Scientist: The target is the IDEAL domain-containing protein from Bacillaceae: MENVKNHYKSLLLDYQEASRVFIETGRMSLLAYALERLEQFERKFIEAYSLEELLELQLELFPDGTLTTSEVI

The starting antibody Fv, with each chain numbered sequentially, is: VH: EVQLVQSGAEVKKPGESLKISCKGSGYNFLRSFMAWVRQMPGKGLEWMGMINPFSGNTRYSPSFQGQVTISADKSITTAYLQWSSLKASDTAMYYCARTILATGGAMDYWGQGTLVTVSS VL: DIVMTQTPLSSPVTLGQPASISCRSSQSLVDENGNTYLSWLQQRPGQPPRLLIYKVSNRFSGVPDRFSGSGAGTDFTLKISRVEAEDVGVYYCMQFFDNPRTFGGGTKVEIK

Computed backbone of the complex, before any changes:
């Protein structure tokens, strides 16, 4: 769980950085890669645990609630 | 289904402030970007800028930098376009449009438009 | 800024005949992975724009197969194989490779 948590945190931080680069430059490639990795992890996590556990993990990692889940939809 | 619903038409005078809205539904608002596009009467399309609702970061076209403010409210899945002091030259149709990875960053869904008329 | 140049400005077409719209970018729209960031939009009279084609040749959901896109590098083409009455409107190319995003000037398609 600790290794899974650290990995998810790194993926979320990569997505944040790629999003910042995208908004500044308009270049999609870094964002596409970061998002693919992030969504792949989230899908596997939900299969192994649950959506509710993913949401709890997101709040634990970013407690101010600035992150949202891919599963709001 | 994905929907972008914009606020209604506005008739304003020069110097007045205005904030128009675009509410997104049917998709993950925080995993996409929202753009604003201007269309002056009888003219083509102009990209004004975009916002990442996830971070709140914005990027403006140089032509619109300092002229408008783009913002978002995550809790109601709504993006905003705002003027502090309207000019007659701001008379135009304003569209919001979603930018999403699935199309490689194309603007795939558009709002119905908000007509802003600024006249004395 | 990337300048997008569209021709023709107006394309009057007989119903059922093909239409062809050209778009040229002032620089390459190709990234390091070979993806090309060019889209085509349709704006029917009194309506918002809608996406037709993304990444040069991919039809968006619900777009009829009479619309096709092609091109490479800086030269791109939208074709309508058999123009129908509902195809009347203005067509825009748009680059989404770099900021600011920029549009072509538009091509008006009308039935003659």
């Amino acid at each position: 769980m600790e290794n899974v948590k650290n990995h998810y945190k790194s993926l979320l931080l990569d997505y944040q950085e790629a999003s910042r680069v995208f908004i500044e430059t308009g270049r999609m490639s870094l964002l596409a890669y970061a998002l693919e990795r992030l969504e792949q992890f989230e899908r596997k996590f939900i299969e192994a645990y649950s959506l509710e556990e993913l949401l709890e993990l997101q709040l634990e990692l970013f407690p101010d609630g600035t992150l949202t889940t891919s599963e709001v939809i | 289904e994905v929907q972008l619903v914009q606020s209604g038409a506005e008739v304003k005078k020069p110097g007045e402030s205005l904030k128009i809205s675009c509410k997104g539904s049917g998709y993950n608002f925080l995993r996409s970007f929202m753009a604003w596009v201007r269309q002056m009467p009888g003219k083509g399309l102009e990209w004004m800028g975009m916002i990442n609702p996830f971070s709140g970061n914005t990027r403006y076209s140089p032509s619109f930098q300092g002229q408008v403010t783009i913002s978002a409210d995550k809790s109601i899945t709504t993006a905003y376009l705002q003027w502090s002091s309207l000019k007659a030259s701001d008379t135009a149709m304003y569209y919001c449009a979603r930018t999403i990875l699935a199309t490689g960053g194309a603007m795939d869904y558009w709002g119905q438009g908000t007509l802003v008329t600024v006249s004395s | 800024d990337i300048v997008m140049t569209q021709t023709p400005l107006s394309s009057p077409v007989t119903l059922g005949q093909p239409a062809s719209i050209s778009c040229r970018s002032s620089q390459s729209l190709v990234d390091e992975n070979g993806n090309t960031y060019l889209s085509w939009l349709q704006q029917r009279p009194g309506q918002p724009p809608r996406l037709l084609i993304y990444k040069v040749s991919n039809r968006f959901s619900g777009v009829p197969d009479r619309f096709s896109g092609s091109g490479a590098g800086t030269d791109f083409t939208l074709k309508i194989s058999r123009v129908e009455a509902e195809d009347v409107g203005v067509y825009y190319c748009m680059q989404f490779f770099d900021n600011p995003r920029t549009f072509g000037g538009g091509t008006k398609v009308e039935i003659k």

Colleague: All structures and changes in binding here are predicted, not measured.

Scientist: Is light p.Asp31Thr tolerated without loss of predicted affinity?

Colleague: No, predicted affinity falls sharply. Light Asp31, in CDR-L1, only grazes target Ser29, and the variant cannot be placed reliably on the target. So slight a contact does not explain the loss; the aspartate's charge or its influence on loop shape may matter.

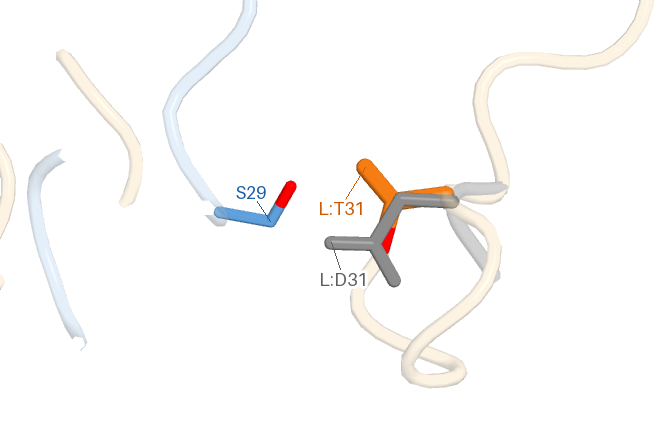
Light p.Asp31Thr is laid onto the earlier pose, with the old side chain gray, the new one orange and target Ser29 blue. Dashes in these pictures mark polar contacts in a single prediction; the text follows the consensus of the predictions, so the two can differ.

Scientist: Is the variant with heavy p.Arg31Lys and light p.Arg101Tyr expected to bind more tightly or more loosely than the reference, still our starting design?

Colleague: More loosely, by prediction. Heavy Arg31 lies against target Tyr15 and Leu38 and forms a salt bridge with target Glu42. Light Arg101 rests on target Phe22 and Gly26, hydrogen-bonding to the latter's backbone. Both replacements lack arginine's broad guanidinium group, but the variant has no dependable pose, and neither can be singled out.

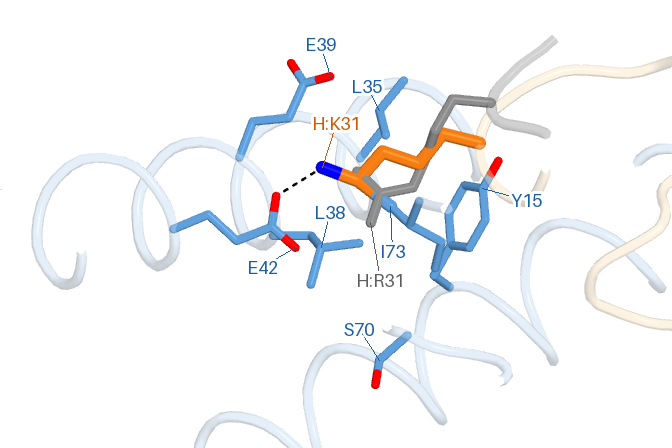
Heavy p.Arg31Lys is shown with nearby target residues including Tyr15, Leu38 and Glu42.

Scientist: What is the net effect of heavy p.Thr58Ile with light p.Glu32Leu?

Colleague: A net loss in predicted binding. Heavy Thr58 hardly reaches target Ile23, while light Glu32 makes a hydrogen bond to target Ser29 that a leucine side chain cannot. That could contribute, though the substitutions come together and the new pose is uncertain.

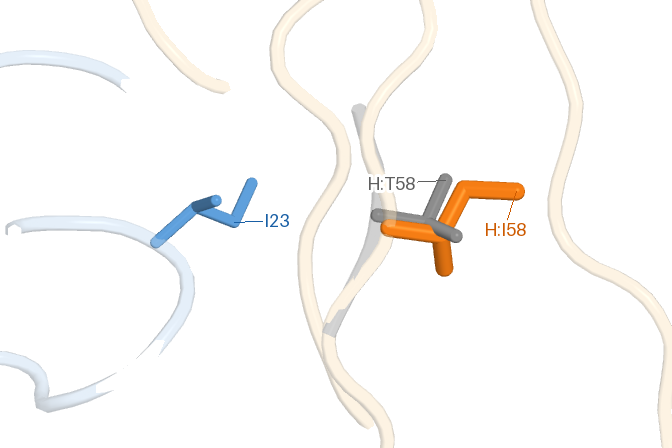
Heavy p.Thr58Ile is shown beside target Ile23.

Scientist: Does modelled affinity hold up with heavy p.Phe33Tyr?

Colleague: Yes, it is predicted to stay about the same. In CDR-H1, either ring sits against target Phe22, Ile23 and Leu31. Tyrosine turns packing against target Ser19 into a hydrogen bond, and contacts appear elsewhere with target Thr66 and Glu71. Stripping water from the hydroxyl may offset these additions. The reference keeps phenylalanine.

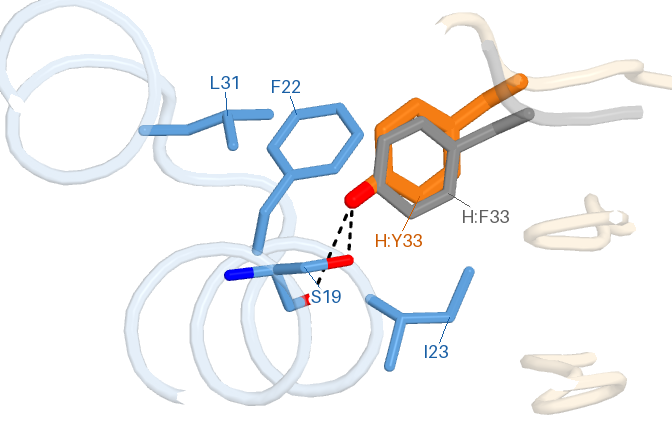
Heavy p.Phe33Tyr is shown among target Ser19, Phe22, Ile23 and Leu31.

Scientist: Does light p.Phe96Asp make predicted binding tighter or looser?

Colleague: Much tighter in the prediction, and this becomes the reference. Both residues at this CDR-L3 position merely brush target Gly26, though light Asp98 now also nestles against target Arg27. Direct contact explains little. Plausibly, a small acidic residue suits the surroundings of that positive arginine better than a bulky hydrophobic ring.

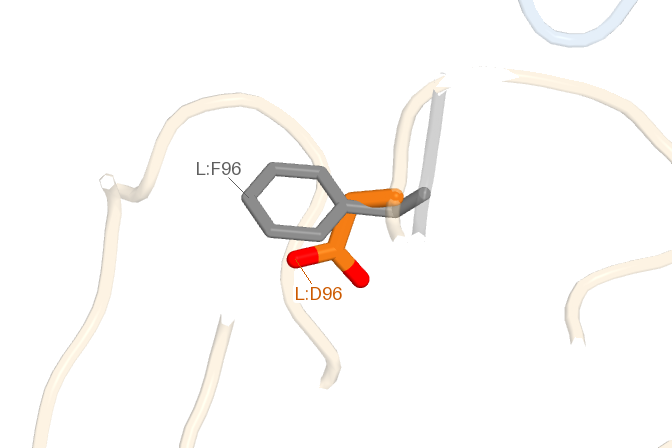
Light p.Phe96Asp is shown with no target residue near enough to draw.

Scientist: What do heavy p.Phe33Ile and heavy p.Met50Ser do on balance?

Colleague: They bring a large loss in computed binding. Heavy Ile33 retains target Phe22 and Ile23 but loses target Ser19 and Leu31. Heavy Met50 covers target Phe22 and Ile23, whereas serine scarcely reaches the latter. Packing by heavy Asn52 and light Asp98 also disappears. Together, the smaller side chains probably leave this hydrophobic patch poorly covered.

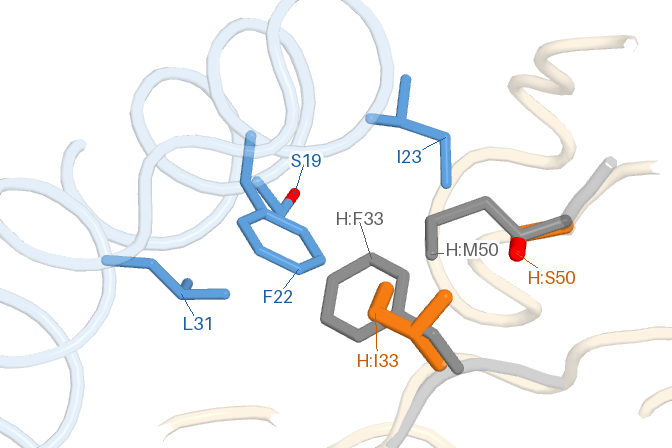
Heavy p.Phe33Ile and p.Met50Ser are shown with target Ser19, Phe22, Ile23 and Leu31.

Scientist: Are heavy p.Phe54Ala and light p.Asp98Glu tolerated together?

Colleague: Yes, and predicted affinity even improves, so both enter the reference. Heavy Phe54 leans on target Gln16 and Leu67, while alanine just skims target Thr66. Light Glu98 keeps the salt bridge to target Arg27 without aspartate's additional packing. These reduced contacts do not explain the gain, and neither substitution can take the credit alone.

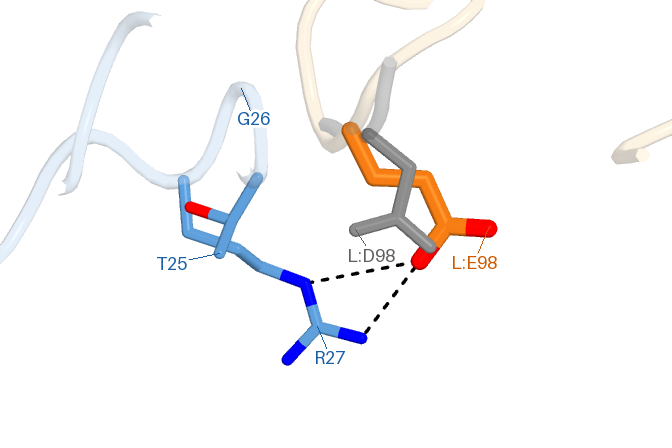
Light p.Asp98Glu is shown beside target Thr25, Gly26 and Arg27.

Scientist: With heavy p.Thr99Trp and light p.Phe97Asp, is modelled binding tighter or looser?

Colleague: Looser, as modelled. Heavy Thr99 contacts target Phe22, and tryptophan extends to target Met28 and Leu31. Light Asp97 replaces ring packing against target Arg27 with a salt bridge. Light Glu32 also pairs with that arginine, while light Glu98 loses its bridge. Tryptophan's bulk or the crowding of acids may outweigh the new contacts.

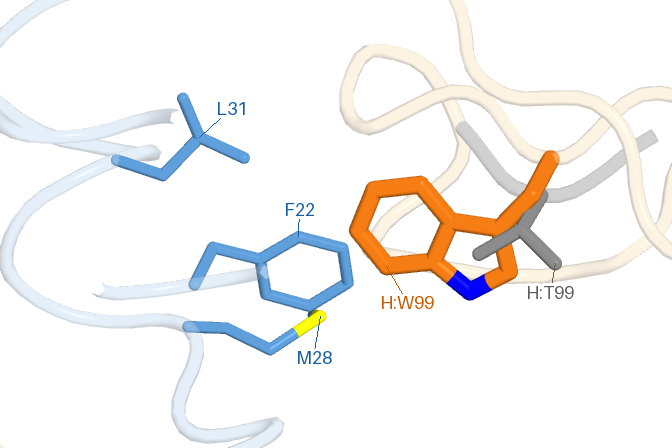
Heavy p.Thr99Trp is shown with target Phe22, Met28 and Leu31.

Scientist: What is the net result of heavy p.Asn52Ser plus light p.Asp96Arg?

Colleague: A large predicted loss in binding. Heavy Ser52 meets target Ile23 as asparagine does. Light Arg96 goes beyond aspartate's glancing contact, hydrogen-bonding to the target Gly26 backbone and reaching target Met28. However, light Glu98 loses its bridge to target Arg27, and heavy Arg59 and Thr99 lose their packing against target Glu24 and Phe22, respectively. A large positive residue may disturb this region, though the pair leaves that open.

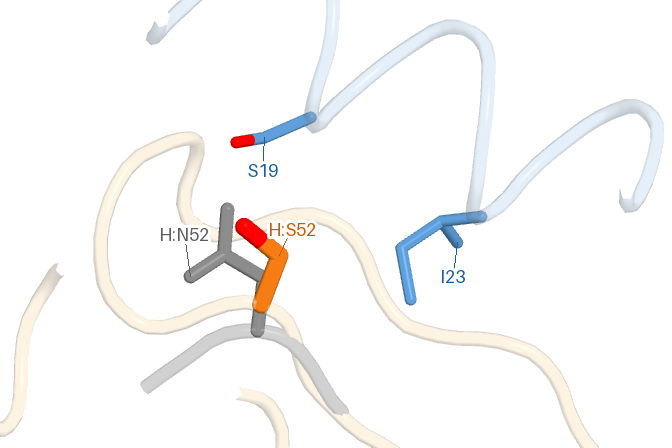
Heavy p.Asn52Ser, from the paired variant, is shown with target Ser19 and Ile23.

Scientist: Is heavy p.Asn52Ser tolerated alone?

Colleague: Yes, with predicted affinity essentially unchanged, so the reference stays. Either small polar side chain fits against target Ile23. This points to light p.Asp96Arg as the source of the previous loss, consistent with a preference for negative charge there.

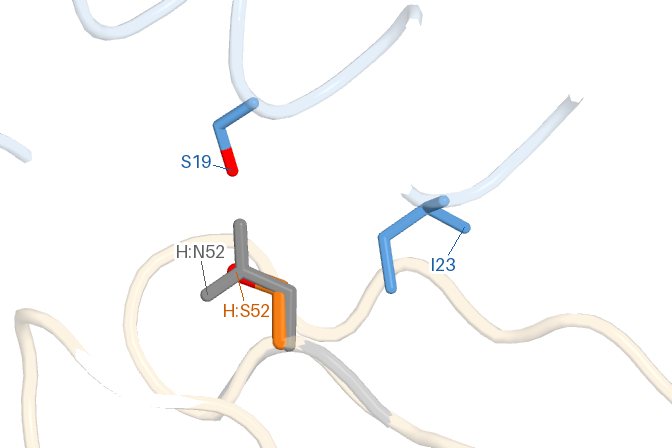
Heavy p.Asn52Ser alone is shown with target Ser19 and Ile23.

Scientist: Do heavy p.Ala54Gln and light p.Phe97His tighten or loosen computed binding?

Colleague: Neither; the variant is expected to bind about as well and is not kept. Heavy Gln54 reaches target Leu67, replacing alanine's faint contact with target Thr66. Light His97 lies against target Arg27 like phenylalanine and adds a hydrogen bond. Either ring seems to serve, unless the two substitutions offset each other.

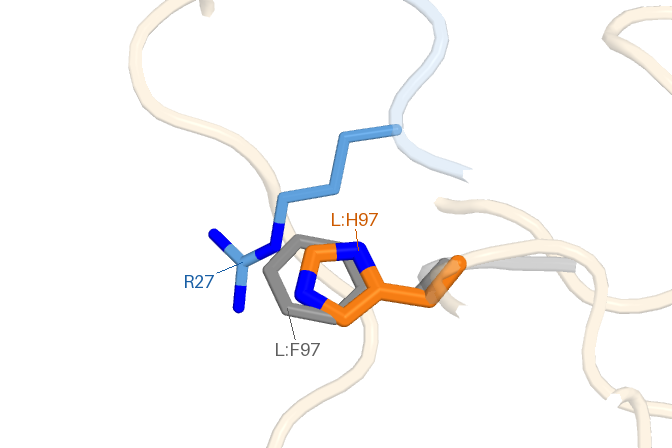
Light p.Phe97His is shown beside target Arg27.

Scientist: What is the overall effect of heavy p.Asn52Tyr with light p.Asn33Tyr?

Colleague: A steep loss in predicted binding. Heavy Tyr52 leaves target Ile23 to pack against and hydrogen-bond with target Ser19. Light Tyr33 presses on target Ser29, which asparagine only grazes. One or both rings may be too bulky for these sites against the target's helices.

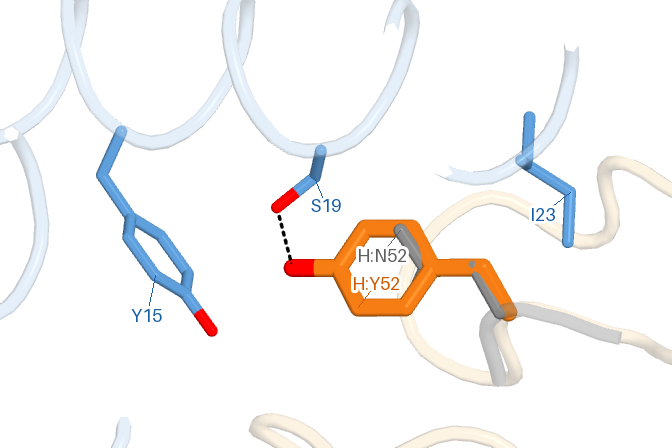
Heavy p.Asn52Tyr is shown with target Tyr15, Ser19 and Ile23.

Scientist: Can the reference accommodate heavy p.Asn57Phe?

Colleague: Yes, with little change in computed affinity. In the reference, this CDR-H2 asparagine lightly touches target Arg20 and Ile23, while phenylalanine settles against the arginine. That contact may be too exposed to add much, and asparagine stays.

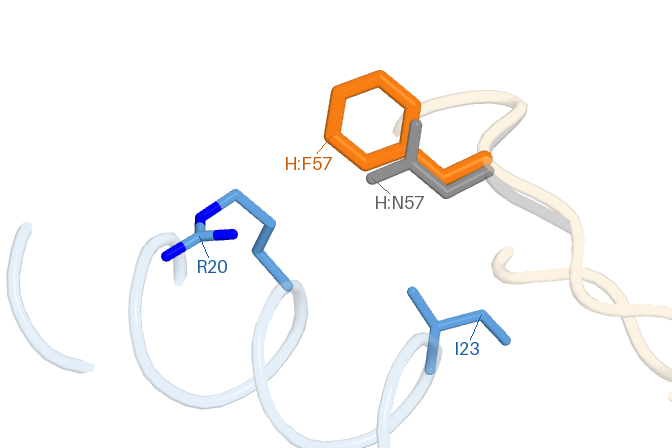
Heavy p.Asn57Phe is shown with target Arg20 and Ile23.

Scientist: Is light p.Glu98Gln predicted to strengthen or weaken binding?

Colleague: Neither; predicted binding is similar, and glutamate stays. Neutral glutamine gives up the salt bridge and only skirts target Thr25, Gly26 and Arg27. The bridge therefore seems dispensable, perhaps because water competes well for both charges.

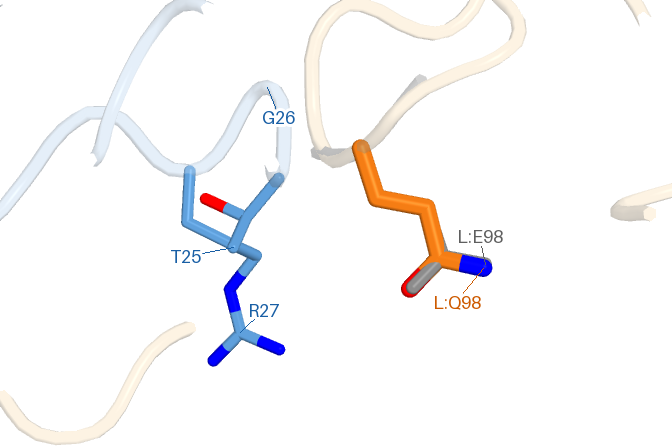
Light p.Glu98Gln is shown beside target Thr25, Gly26 and Arg27.

Scientist: What net change comes from heavy p.Leu101Val?

Colleague: A gain in predicted binding, making this the reference. In CDR-H3, valine preserves leucine's contacts with target Met28, Ala32 and Leu35 and adds target Leu31. Shorter and branched closer to the backbone, it may sit more snugly against this hydrophobic helix face.

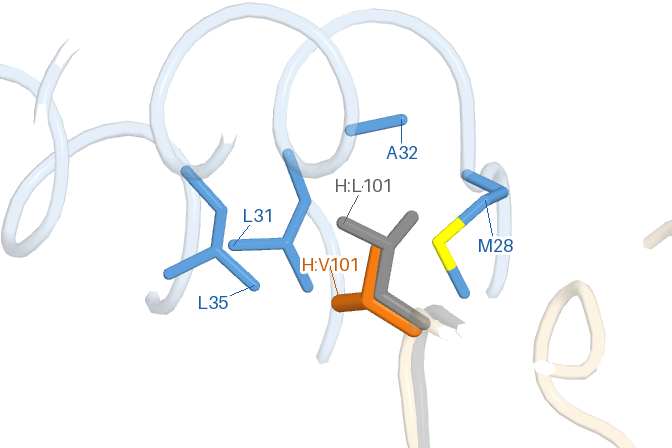
Heavy p.Leu101Val is shown with target Met28, Leu31, Ala32 and Leu35.

Scientist: Is heavy p.Asn52Asp tolerated without a predicted cost?

Colleague: Yes, modelled affinity is about level, and the reference is retained. Aspartate has nearly asparagine's shape and keeps the contact with target Ile23, suggesting that this position accepts a negative charge on a compact side chain.

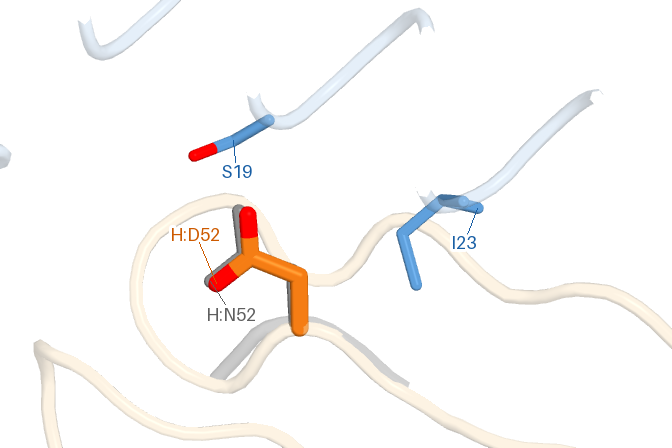
Heavy p.Asn52Asp is shown with target Ser19 and Ile23.

Scientist: Combining heavy p.Asn52Asp with light p.Glu98Gln, is expected binding tighter or looser?

Colleague: Neither; it is predicted to be comparable, so the pair is not adopted. Heavy Asp52 eases off target Ile23, just brushing it and target Ser19. Light Gln98 loses the bridge to target Arg27, but light Glu32 forms one, which may compensate.

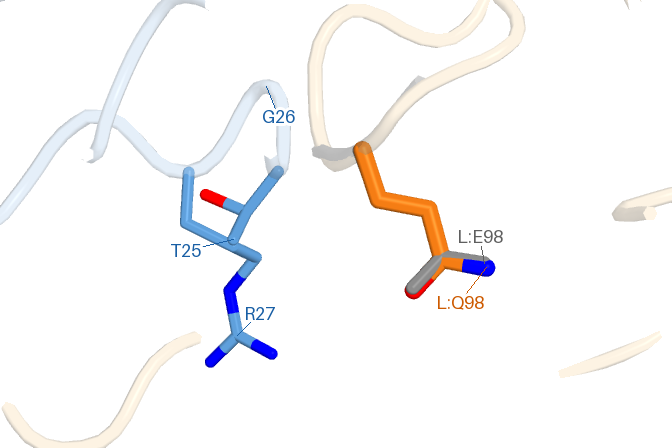
Light p.Glu98Gln, from the paired variant, is shown with target Thr25, Gly26 and Arg27.

Scientist: Which design ranks best overall?

Colleague: The one carrying light p.Phe96Asp and p.Asp98Glu with heavy p.Phe54Ala and p.Leu101Val. It is predicted to bind far better than the start, with a confidently modelled interface. Its sequence is: VH: EVQLVQSGAEVKKPGESLKISCKGSGYNFLRSFMAWVRQMPGKGLEWMGMINPASGNTRYSPSFQGQVTISADKSITTAYLQWSSLKASDTAMYYCARTIVATGGAMDYWGQGTLVTVSS VL: DIVMTQTPLSSPVTLGQPASISCRSSQSLVDENGNTYLSWLQQRPGQPPRLLIYKVSNRFSGVPDRFSGSGAGTDFTLKISRVEAEDVGVYYCMQDFENPRTFGGGTKVEIK

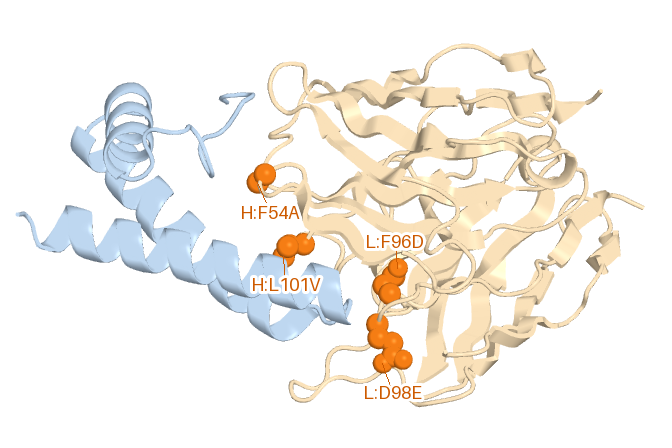
The whole final complex shows the target in pale blue, the binder in pale orange and side chains that differ from the start as orange spheres.

Scientist: What does this target want from a binder?

Colleague: The predictions favor well-fitted hydrophobic cover for its helices: an aromatic ring at heavy 33 alongside heavy Met50 over target Phe22 and Ile23, and compact heavy Val101 against target Met28, Leu31, Ala32 and Leu35.

Around the target's Gly26 and Arg27 loop, they favor aspartate at light 96 over phenylalanine or arginine. The best model also has a ring at light 97 and hydrogen bonds from light Asn99 and Arg101 to the target backbone. Light Glu32 bonds to target Ser29, while heavy Arg31 and Arg59 pair with target Glu42 and Glu24, respectively. Light Asp31 appears worth keeping despite its slight contact. Heavy 52 accepts small polar residues, and light 98 does not require a charge.

The predictions argue against positive charge at light 96 and, from paired substitutions only, against shrinking heavy 33 and 50 or placing large rings at heavy 52, heavy 99 or light 33. They favor suitable size and charge over simply adding contacts.